The target is an alpha-1,6-glucosidases pullulanase-type C-terminal domain-containing protein from Pentapetalae.

Target sequence: MNGNKFRLDFSYSSNNWGVGLPPKGKNEHNWPLIKPRLQDPSFKPKSSHIVATLHNFLDLLRIRYSSPLFRLDTARAIQERVRFHNTGPSSIPGAIVMSIEDGHKGIPSVSQIDPIYSLIVVIFNARPSEFSYPSPALKDRKLELHPVQVMSADEIVKKSVYDSFSGGFTVPARTTTVFVESRNG

Starting binder: DYDFFDDEDDEEFLMDVAELMAMMQYIDTTDEENEILIQMILDDAPDYFDDDDIIFALAMYFT

The two are predicted to dock like this:
């Protein structure tokens, strides 16, 4: 293609999708549905929203690459490390509490693949309200907000709290929070 | 550190993902529309982006 100069507005003042569609491929059968929506000015997000979501997307990629525990590639590796906590008859709707616990020195049942983090807890709060989750299984841990989220432009995620004494988590409305435990403790 | 902005094509793709995320977050798009838009992003992703990278970020950002 003789360039894509008309697709991007680096001032972020326009909907880049409204300028042009990605190349055709397997998706051309879906174009009748989506193309009229992309041409509709009300379907166009504001530039400030696009910039905010870019920063959030980059933060999530940085989190993913901060640990091999986010890139487990075998069923066995996942089954050995991943647990879901907000489950069963007492589950609270609209939230996922997931832990990924790596192997510990001196405990050979699970190998150690992350030299930095021994435990990751991801709380996905899709609720329109704050999510508070008591977790006796996760009390007395050394979980802290992930360094990427500590430094994030997202001021809301920084309000997330873990209390080691109770094992309680508090996560703002519509927020995904990542807590990590460093091995050097 | 890493640098996601080494290439103009990388920046174009990252901005397409950001725009999709903004549409899903701030525009009243239906679940069917979101699925189509996500698939279009995955089909257009540069080879060095794993589909799992994009799925991870989207899953972490949305319900």
């Amino acid at each position: 293609m003789n360039g894509n100069k008309f697709r991007l507005d680096f001032s972020y003042s326009s909907n880049n999708w409204g300028v042009g569609l990605p190349p055709k491929g397997k998706n051309e059968h879906n174009w009748p549905l989506i193309k009229p929506r992309l041409q509709d000015p009300s379907f166009k997000p504001k530039s400030s929203h696009i910039v905010a979501t870019l920063h959030n997307f980059l933060d999530l990629l940085r989190i993913r690459y901060s640990s091999p525990l986010f890139r487990l590639d075998t069923a066995r590796a996942i089954q050995e490390r991943v647990r879901f906590h907000n489950t069963g008859p007492s589950s609270i709707p609209g939230a996922i509490v997931m832990s990924i616990e790596d192997g510990h020195k001196g405990i050979p049942s699970v190998s150690q693949i992350d030299p930095i983090y021994s435990l990751i807890v991801v709380i996905f709060n899709a609720r329109p309200s704050e999510f508070s989750y008591p977790s006796p299984a996760l009390k007395d841990r050394k979980l802290e907000l992930h360094p990427v989220q500590v430094m994030s432009a997202d001021e809301i995620v920084k309000k997330s709290v873990y209390d080691s004494f109770s094992g309680g988590f508090t996560v703002p409305a519509r927020t995904t929070t990542v807590f990590v435990e460093s091995r050097n403790g | 550190d890493y640098d996601f902005f080494d290439d103009e094509d990388d920046e174009e793709f990252l901005m397409d993902v950001a725009e999709l995320m903004a549409m899903m977050q701030y525009i009243d798009t239906t679940d069917e529309e979101n699925e189509i838009l996500i698939q279009m992003i995955l089909d257009d992703a540069p080879d060095y982006f794993d589909d799992d990278d994009i799925i991870f970020a989207l899953a972490m950002y949305f319900t």

All the structures and binding outcomes here come from computation, and none has been measured.

Problem: What does D16Q/F56E/F62N do to the starting binder?

Solution: Predicted affinity falls, and the mutant has no reliable pose. In the parent, D16 forms a salt bridge with target R7 and touches W17, F56 lies against target R64 and F70, and F62 has no steady partner. Losing the charge pair or the aromatic packing could each explain the drop.

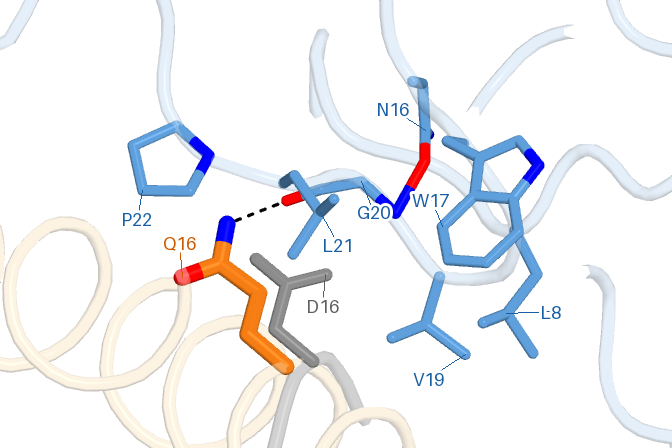
D16Q near target L8, W17 and V19, with the old side chain gray, the new one orange and the target blue. Only one of the repeated predictions is pictured each time, with dashes for its possible hydrogen bonds; some don't hold up in repeat predictions, and the text doesn't count them.

Problem: How does M23Y/T63V, in helix 1 and at the C terminus, fare?

Solution: It is predicted to bind much more tightly and becomes the parent. M23 touched target F43 and P45; tyrosine keeps P45, packs against R37 and L38, and hydrogen-bonds to their backbone. T63 touched only target F124, while valine also reaches N125, A126, R174 and T175. Trading a hydroxyl for a methyl may help it settle there, though the two mutations share the credit.

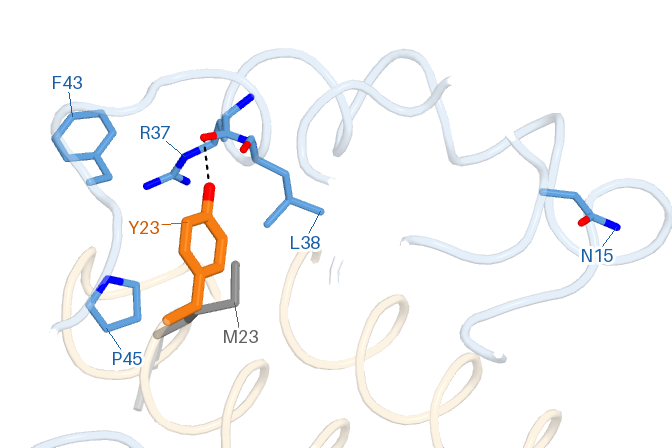
M23Y beside target R37, L38, F43 and P45.

Problem: What happens with D28E/E33L?

Solution: Predicted affinity is about the same, and the parent stays. Leucine in helix 2 gives up E33's salt bridge to target R37 but packs against target L33 and R37. Loop residue E28 adds a backbone hydrogen bond to R37, so the changes may offset each other.

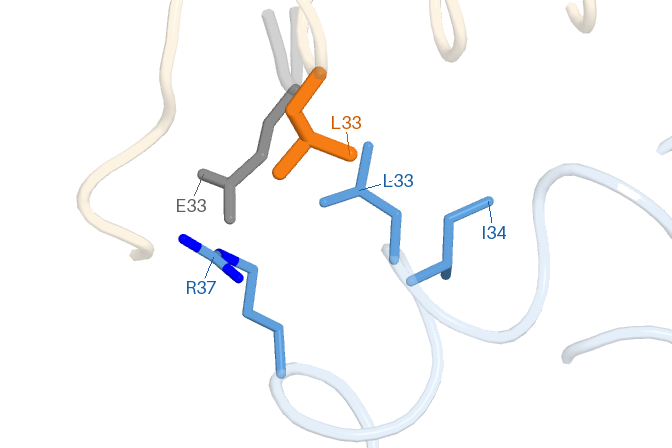
E33L beside target L33, I34 and R37.

Problem: And Q25M/F56I?

Solution: This mutant is predicted to bind far more weakly, with no dependable pose. Methionine cannot replace Q25's hydrogen bond to target H49. Isoleucine is hydrophobic, but probably a poor substitute for the flat ring that F56 lays against target I63, R64 and F70.

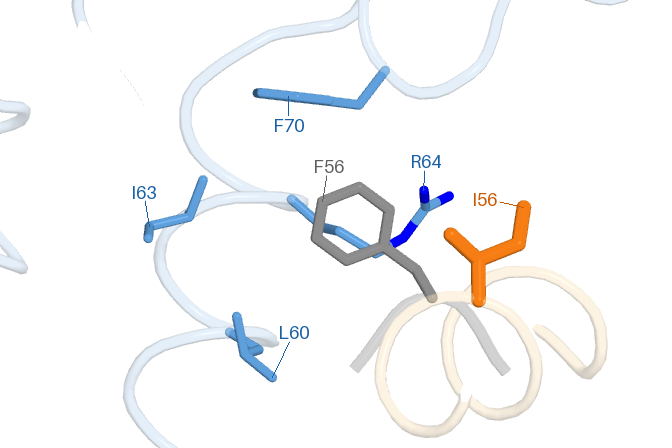
F56I among target L60, I63, R64 and F70.

Problem: What is the effect of E12P/V63R?

Solution: Predicted affinity falls sharply. Proline loses E12's backbone hydrogen bond to target R7 and may distort helix 1. R63 gains a salt bridge to target D154 and hydrogen bonds to R174 and T175, but abandons valine's packing on F124, N125 and A126, where binder F62 moves in. New polar contacts do not guarantee a better design.

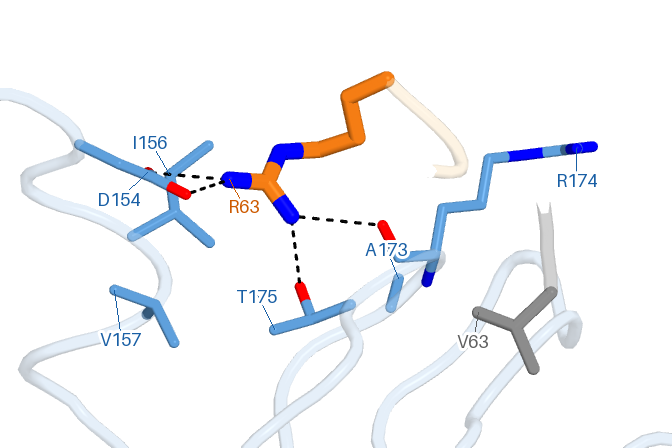
V63R near target D154, I156, R174 and T175, with the old binder laid onto the new pose.

Problem: How about E12R/D52P?

Solution: It is computed to be very unfavorable, and the pose becomes uncertain. Arginine puts a positive charge where E12 met target R7, which may be repulsive. D52 only grazed target R64, but proline could disturb helix 3.

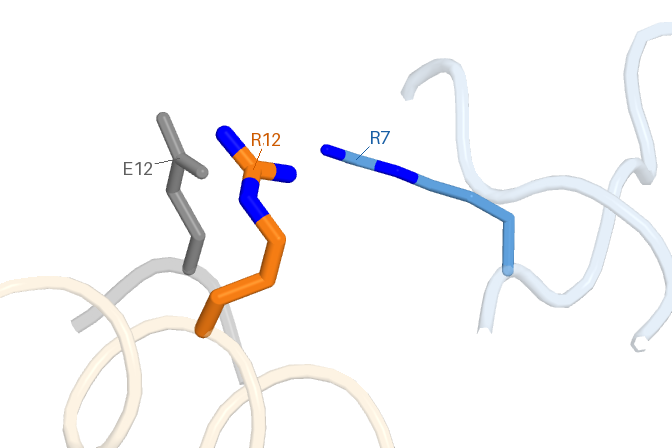
E12R next to target R7.

Problem: What does F4Y/E19W/A57Y do?

Solution: The mutant is predicted to bind much worse and finds no convincing pose. In the parent, F4 touches target Y65, E19 hydrogen-bonds to the backbone of target R7 and L8, and A57 sits against target F57, L60 and L61. Large rings at 19 and 57 plausibly crowd the interface.

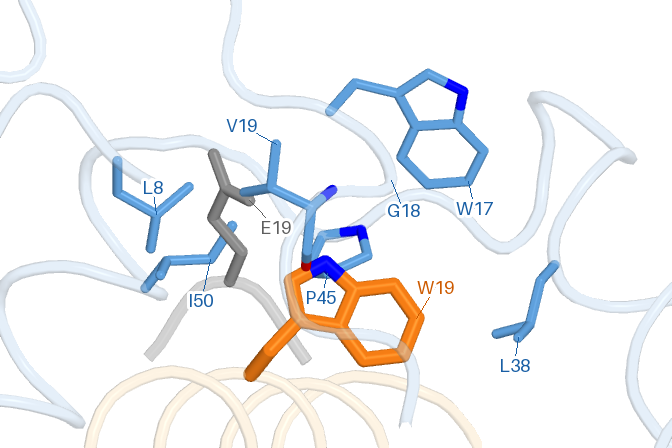
E19W among target L8, W17, P45 and I50.

Problem: What about F4Y/I27Q/F62L, all in loops?

Solution: Predicted affinity rises, and this becomes the parent. Y4 loses the contact with target Y65, Q27 keeps target F43 but lets go of R37, and position 62 still has no steady partner. Elsewhere, binder E19 picks up target W17 and V19, while Y23 loses its hydrogen bonds to the target backbone. These contacts do not clearly explain the gain.

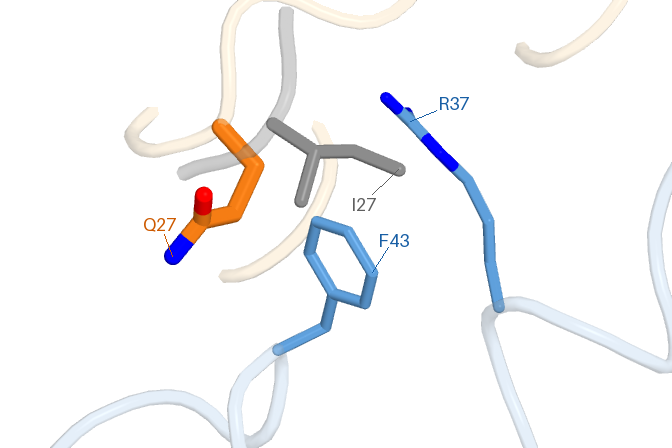
I27Q beside target R37 and F43.

Problem: How does Y2L/A18G compare?

Solution: It is predicted to bind more weakly. Y2 rested on target Y65, whereas leucine merely brushes R62. Glycine makes a backbone hydrogen bond to target T53 but lacks the methyl that A18 packed against T53 and L54. It may also loosen helix 1.

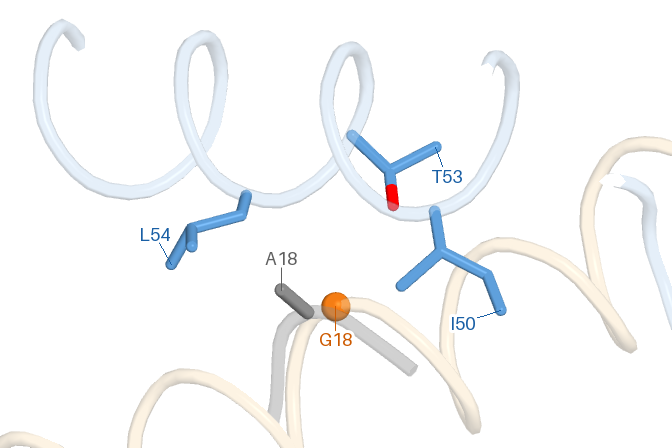
A18G facing target I50, T53 and L54.

Problem: What comes of E19L/Y26W/D52Y?

Solution: Predicted affinity is lower. Leucine at 19 keeps target V19 and I50 and adds F10, but loses W17 and P45. W26 still touches target H49, and Y52 still only skims R64. The clearest change is at 19, so glutamate may fit there better.

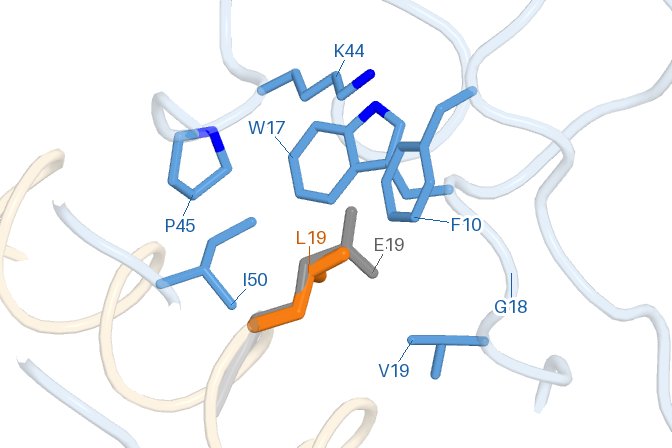
E19L among target F10, W17, V19, P45 and I50.

Problem: What does M21F/A57L/V63L bring?

Solution: Predicted affinity falls steeply, and no pose is trustworthy. M21 in helix 1 and A57 in helix 3 both touched target F57, and V63 fitted against target F124 and its neighbors. Each replacement is bulkier, which suggests crowding, though no single mutation can be blamed.

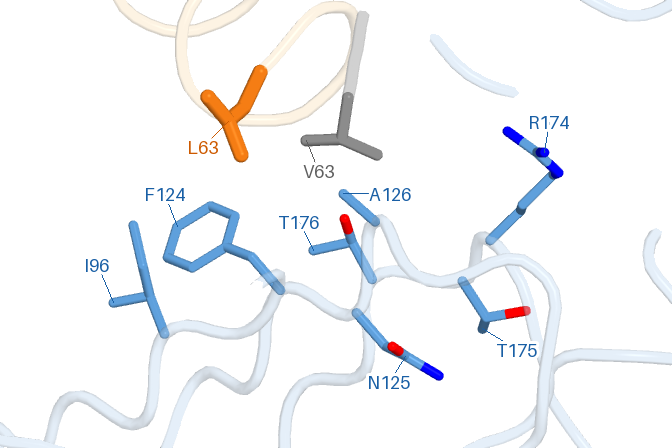
V63L near target F124, N125, A126, R174 and T175.

Problem: How does F5N/F56D do?

Solution: It is computed to be unfavorable, and the pose shifts. N5 loses the packing against target L58. D56 forms a salt bridge with target R64 but no longer reaches F70, so a charge pair apparently does not repay the lost hydrophobic contact.

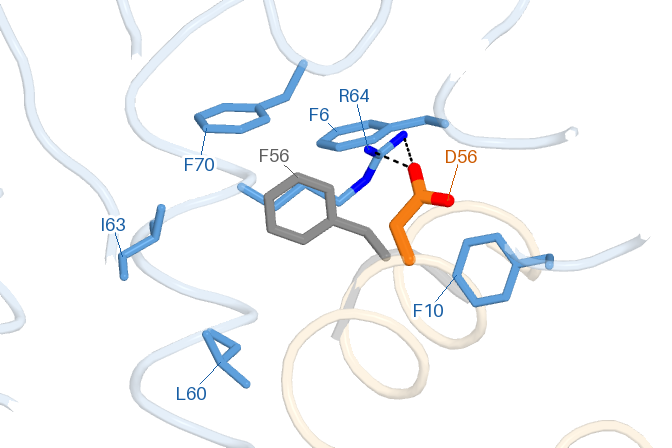
F56D beside target I63, R64 and F70.

Problem: And F5H/Y26F?

Solution: Predicted affinity is essentially unchanged, so the parent is kept. H5 also leaves target L58, and F26 meets target H49 as tyrosine did. Neither the L58 contact nor the hydroxyl seems essential, which points toward position 56 as the previous mutant's problem.

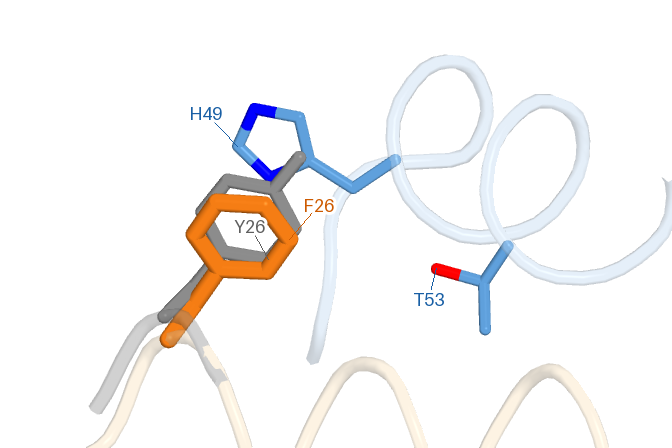
Y26F beside target H49 and T53.

Problem: What happens with E12Q/F56L?

Solution: This mutant is predicted to bind far worse. Q12 gains a touch on target R7, where this parent's E12 had no steady contact. L56 keeps target R64 but loses F70, and binder M60 slips off target V122. Leucine may be too short to hold this part of helix 3 in place.

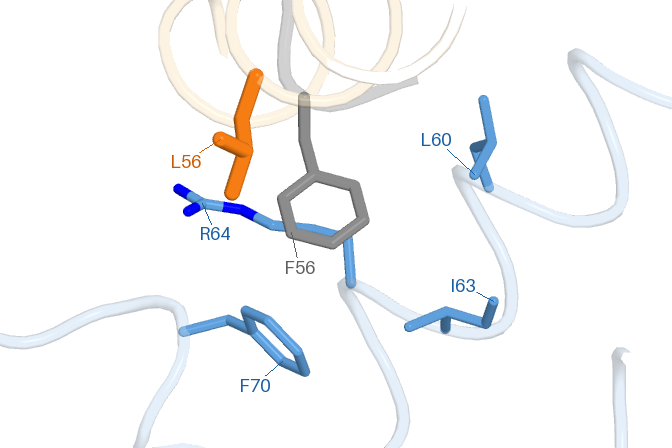
F56L among target L60, I63, R64 and F70.

Problem: What is the outcome of D16E/Y23R, both in helix 1?

Solution: Predicted affinity is higher, and the mutant becomes the parent. D16 hardly reached the target, while the longer glutamate forms a salt bridge with target R7. Arginine gives up tyrosine's contacts with target W17 and R37, keeps L38 and F43, adds P45 and hydrogen-bonds to the F43 backbone. Extra reach plausibly helps at both positions, but their effects cannot be separated.

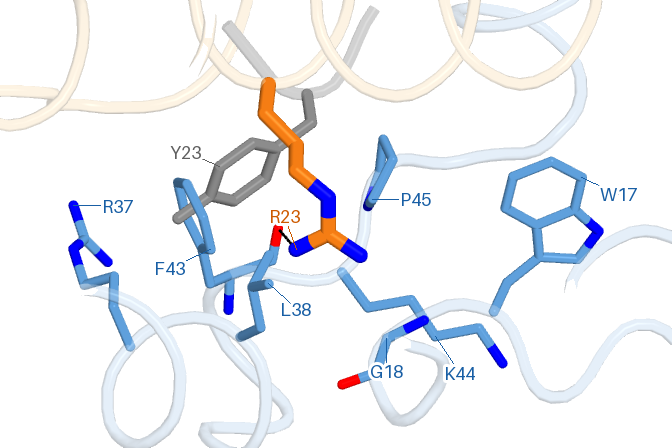
Y23R among target R37, L38, F43 and P45.

Problem: How does Q27H/F56L fare?

Solution: Predicted affinity is much lower, although H27 adds hydrogen bonds to the backbone of target S42 and F43. Once again L56 loses target F70 and binder M60 loses target V122. The same pattern alongside a different mutation makes F56L the likely cause.

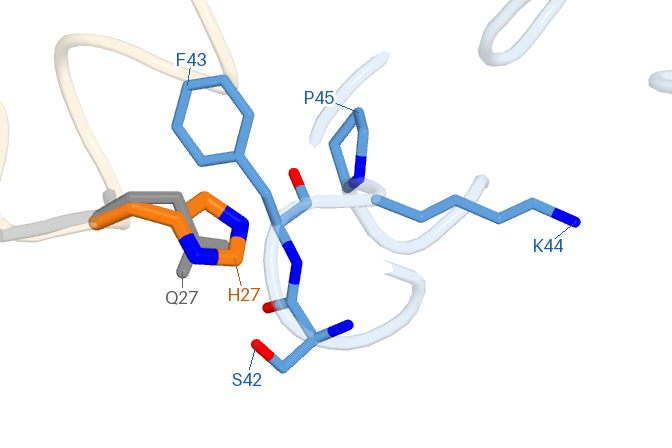
Q27H beside target S42 and F43.

Problem: What does M21R/D28E do?

Solution: It is predicted to bind much more weakly, without a credible pose. M21 packed against target T53 and F57, and D28 made a backbone hydrogen bond to target R37. Since D28E was tolerated earlier, the likelier cause is arginine's charge against a largely nonpolar surface.

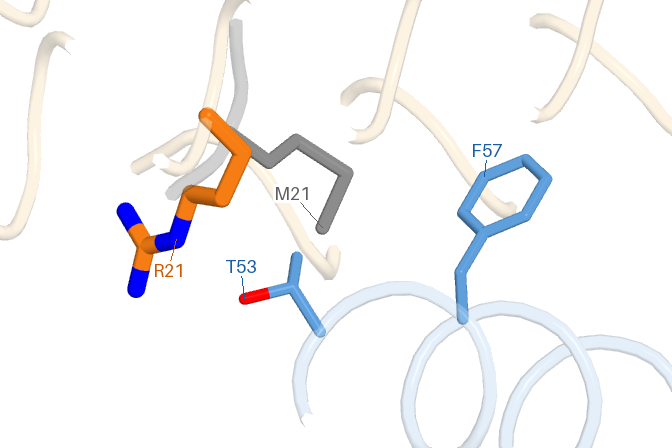
M21R near target T53 and F57, with the mutant laid onto the parent's pose.

Problem: What about Q39E/D44I/I55Y?

Solution: Predicted affinity holds about level, and the parent stays. In helix 2, E39 gains a hydrogen bond to target N30, while I44 loses aspartate's contact with target P22 and its salt bridge to R7. Binder E12 pairs with R7 instead, perhaps compensating. Position 55 has no steady contact before or after.

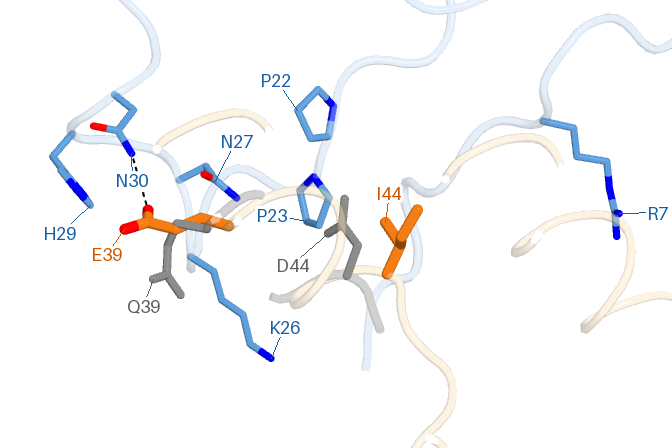
D44I and Q39E near target R7, P22, N27 and N30.

The best design is the D16E/Y23R mutant. It differs from the start by F4Y/D16E/M23R/I27Q/F62L/T63V, has a confidently modelled interface and is predicted to bind far more tightly.

Final binder: DYDYFDDEDDEEFLMEVAELMARMQYQDTTDEENEILIQMILDDAPDYFDDDDIIFALAMYLV

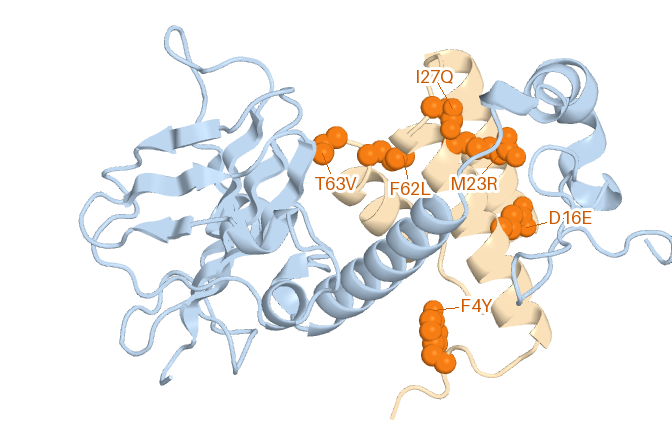
The final complex, with the target pale blue, the binder pale orange and side chains that differ from the start as orange spheres.

So what does this target want? With the caveat that mutations always came in groups, the predictions favor a close-fitting hydrophobic core. Phenylalanine at binder position 56 covers target R64 and F70, and every mutant replacing it is predicted to bind worse. Nearby, binder M60 packs against target V122 and F124, and a compact valine at 63 fits against target F124 to A126, R174 and T175. Around target T53, L54 and F57, the predictions favor keeping methionine at binder position 21 and alanine at 18 and 57.

Around that core, they favor long polar side chains: glutamate at 16 to pair with target R7, glutamate at 19 by target W17 and P45, and arginine at 23 to lie along target L38, F43 and P45. Binder positions 5, 26, 33, 39, 44 and 55 look more forgiving.

They disfavor extra bulk at 19, 21, 57 and 63, charge at 21 or 56, and proline or glycine in the helices. Mutants that replace E12 also fare badly, and new salt bridges bought by giving up hydrophobic packing tend not to pay.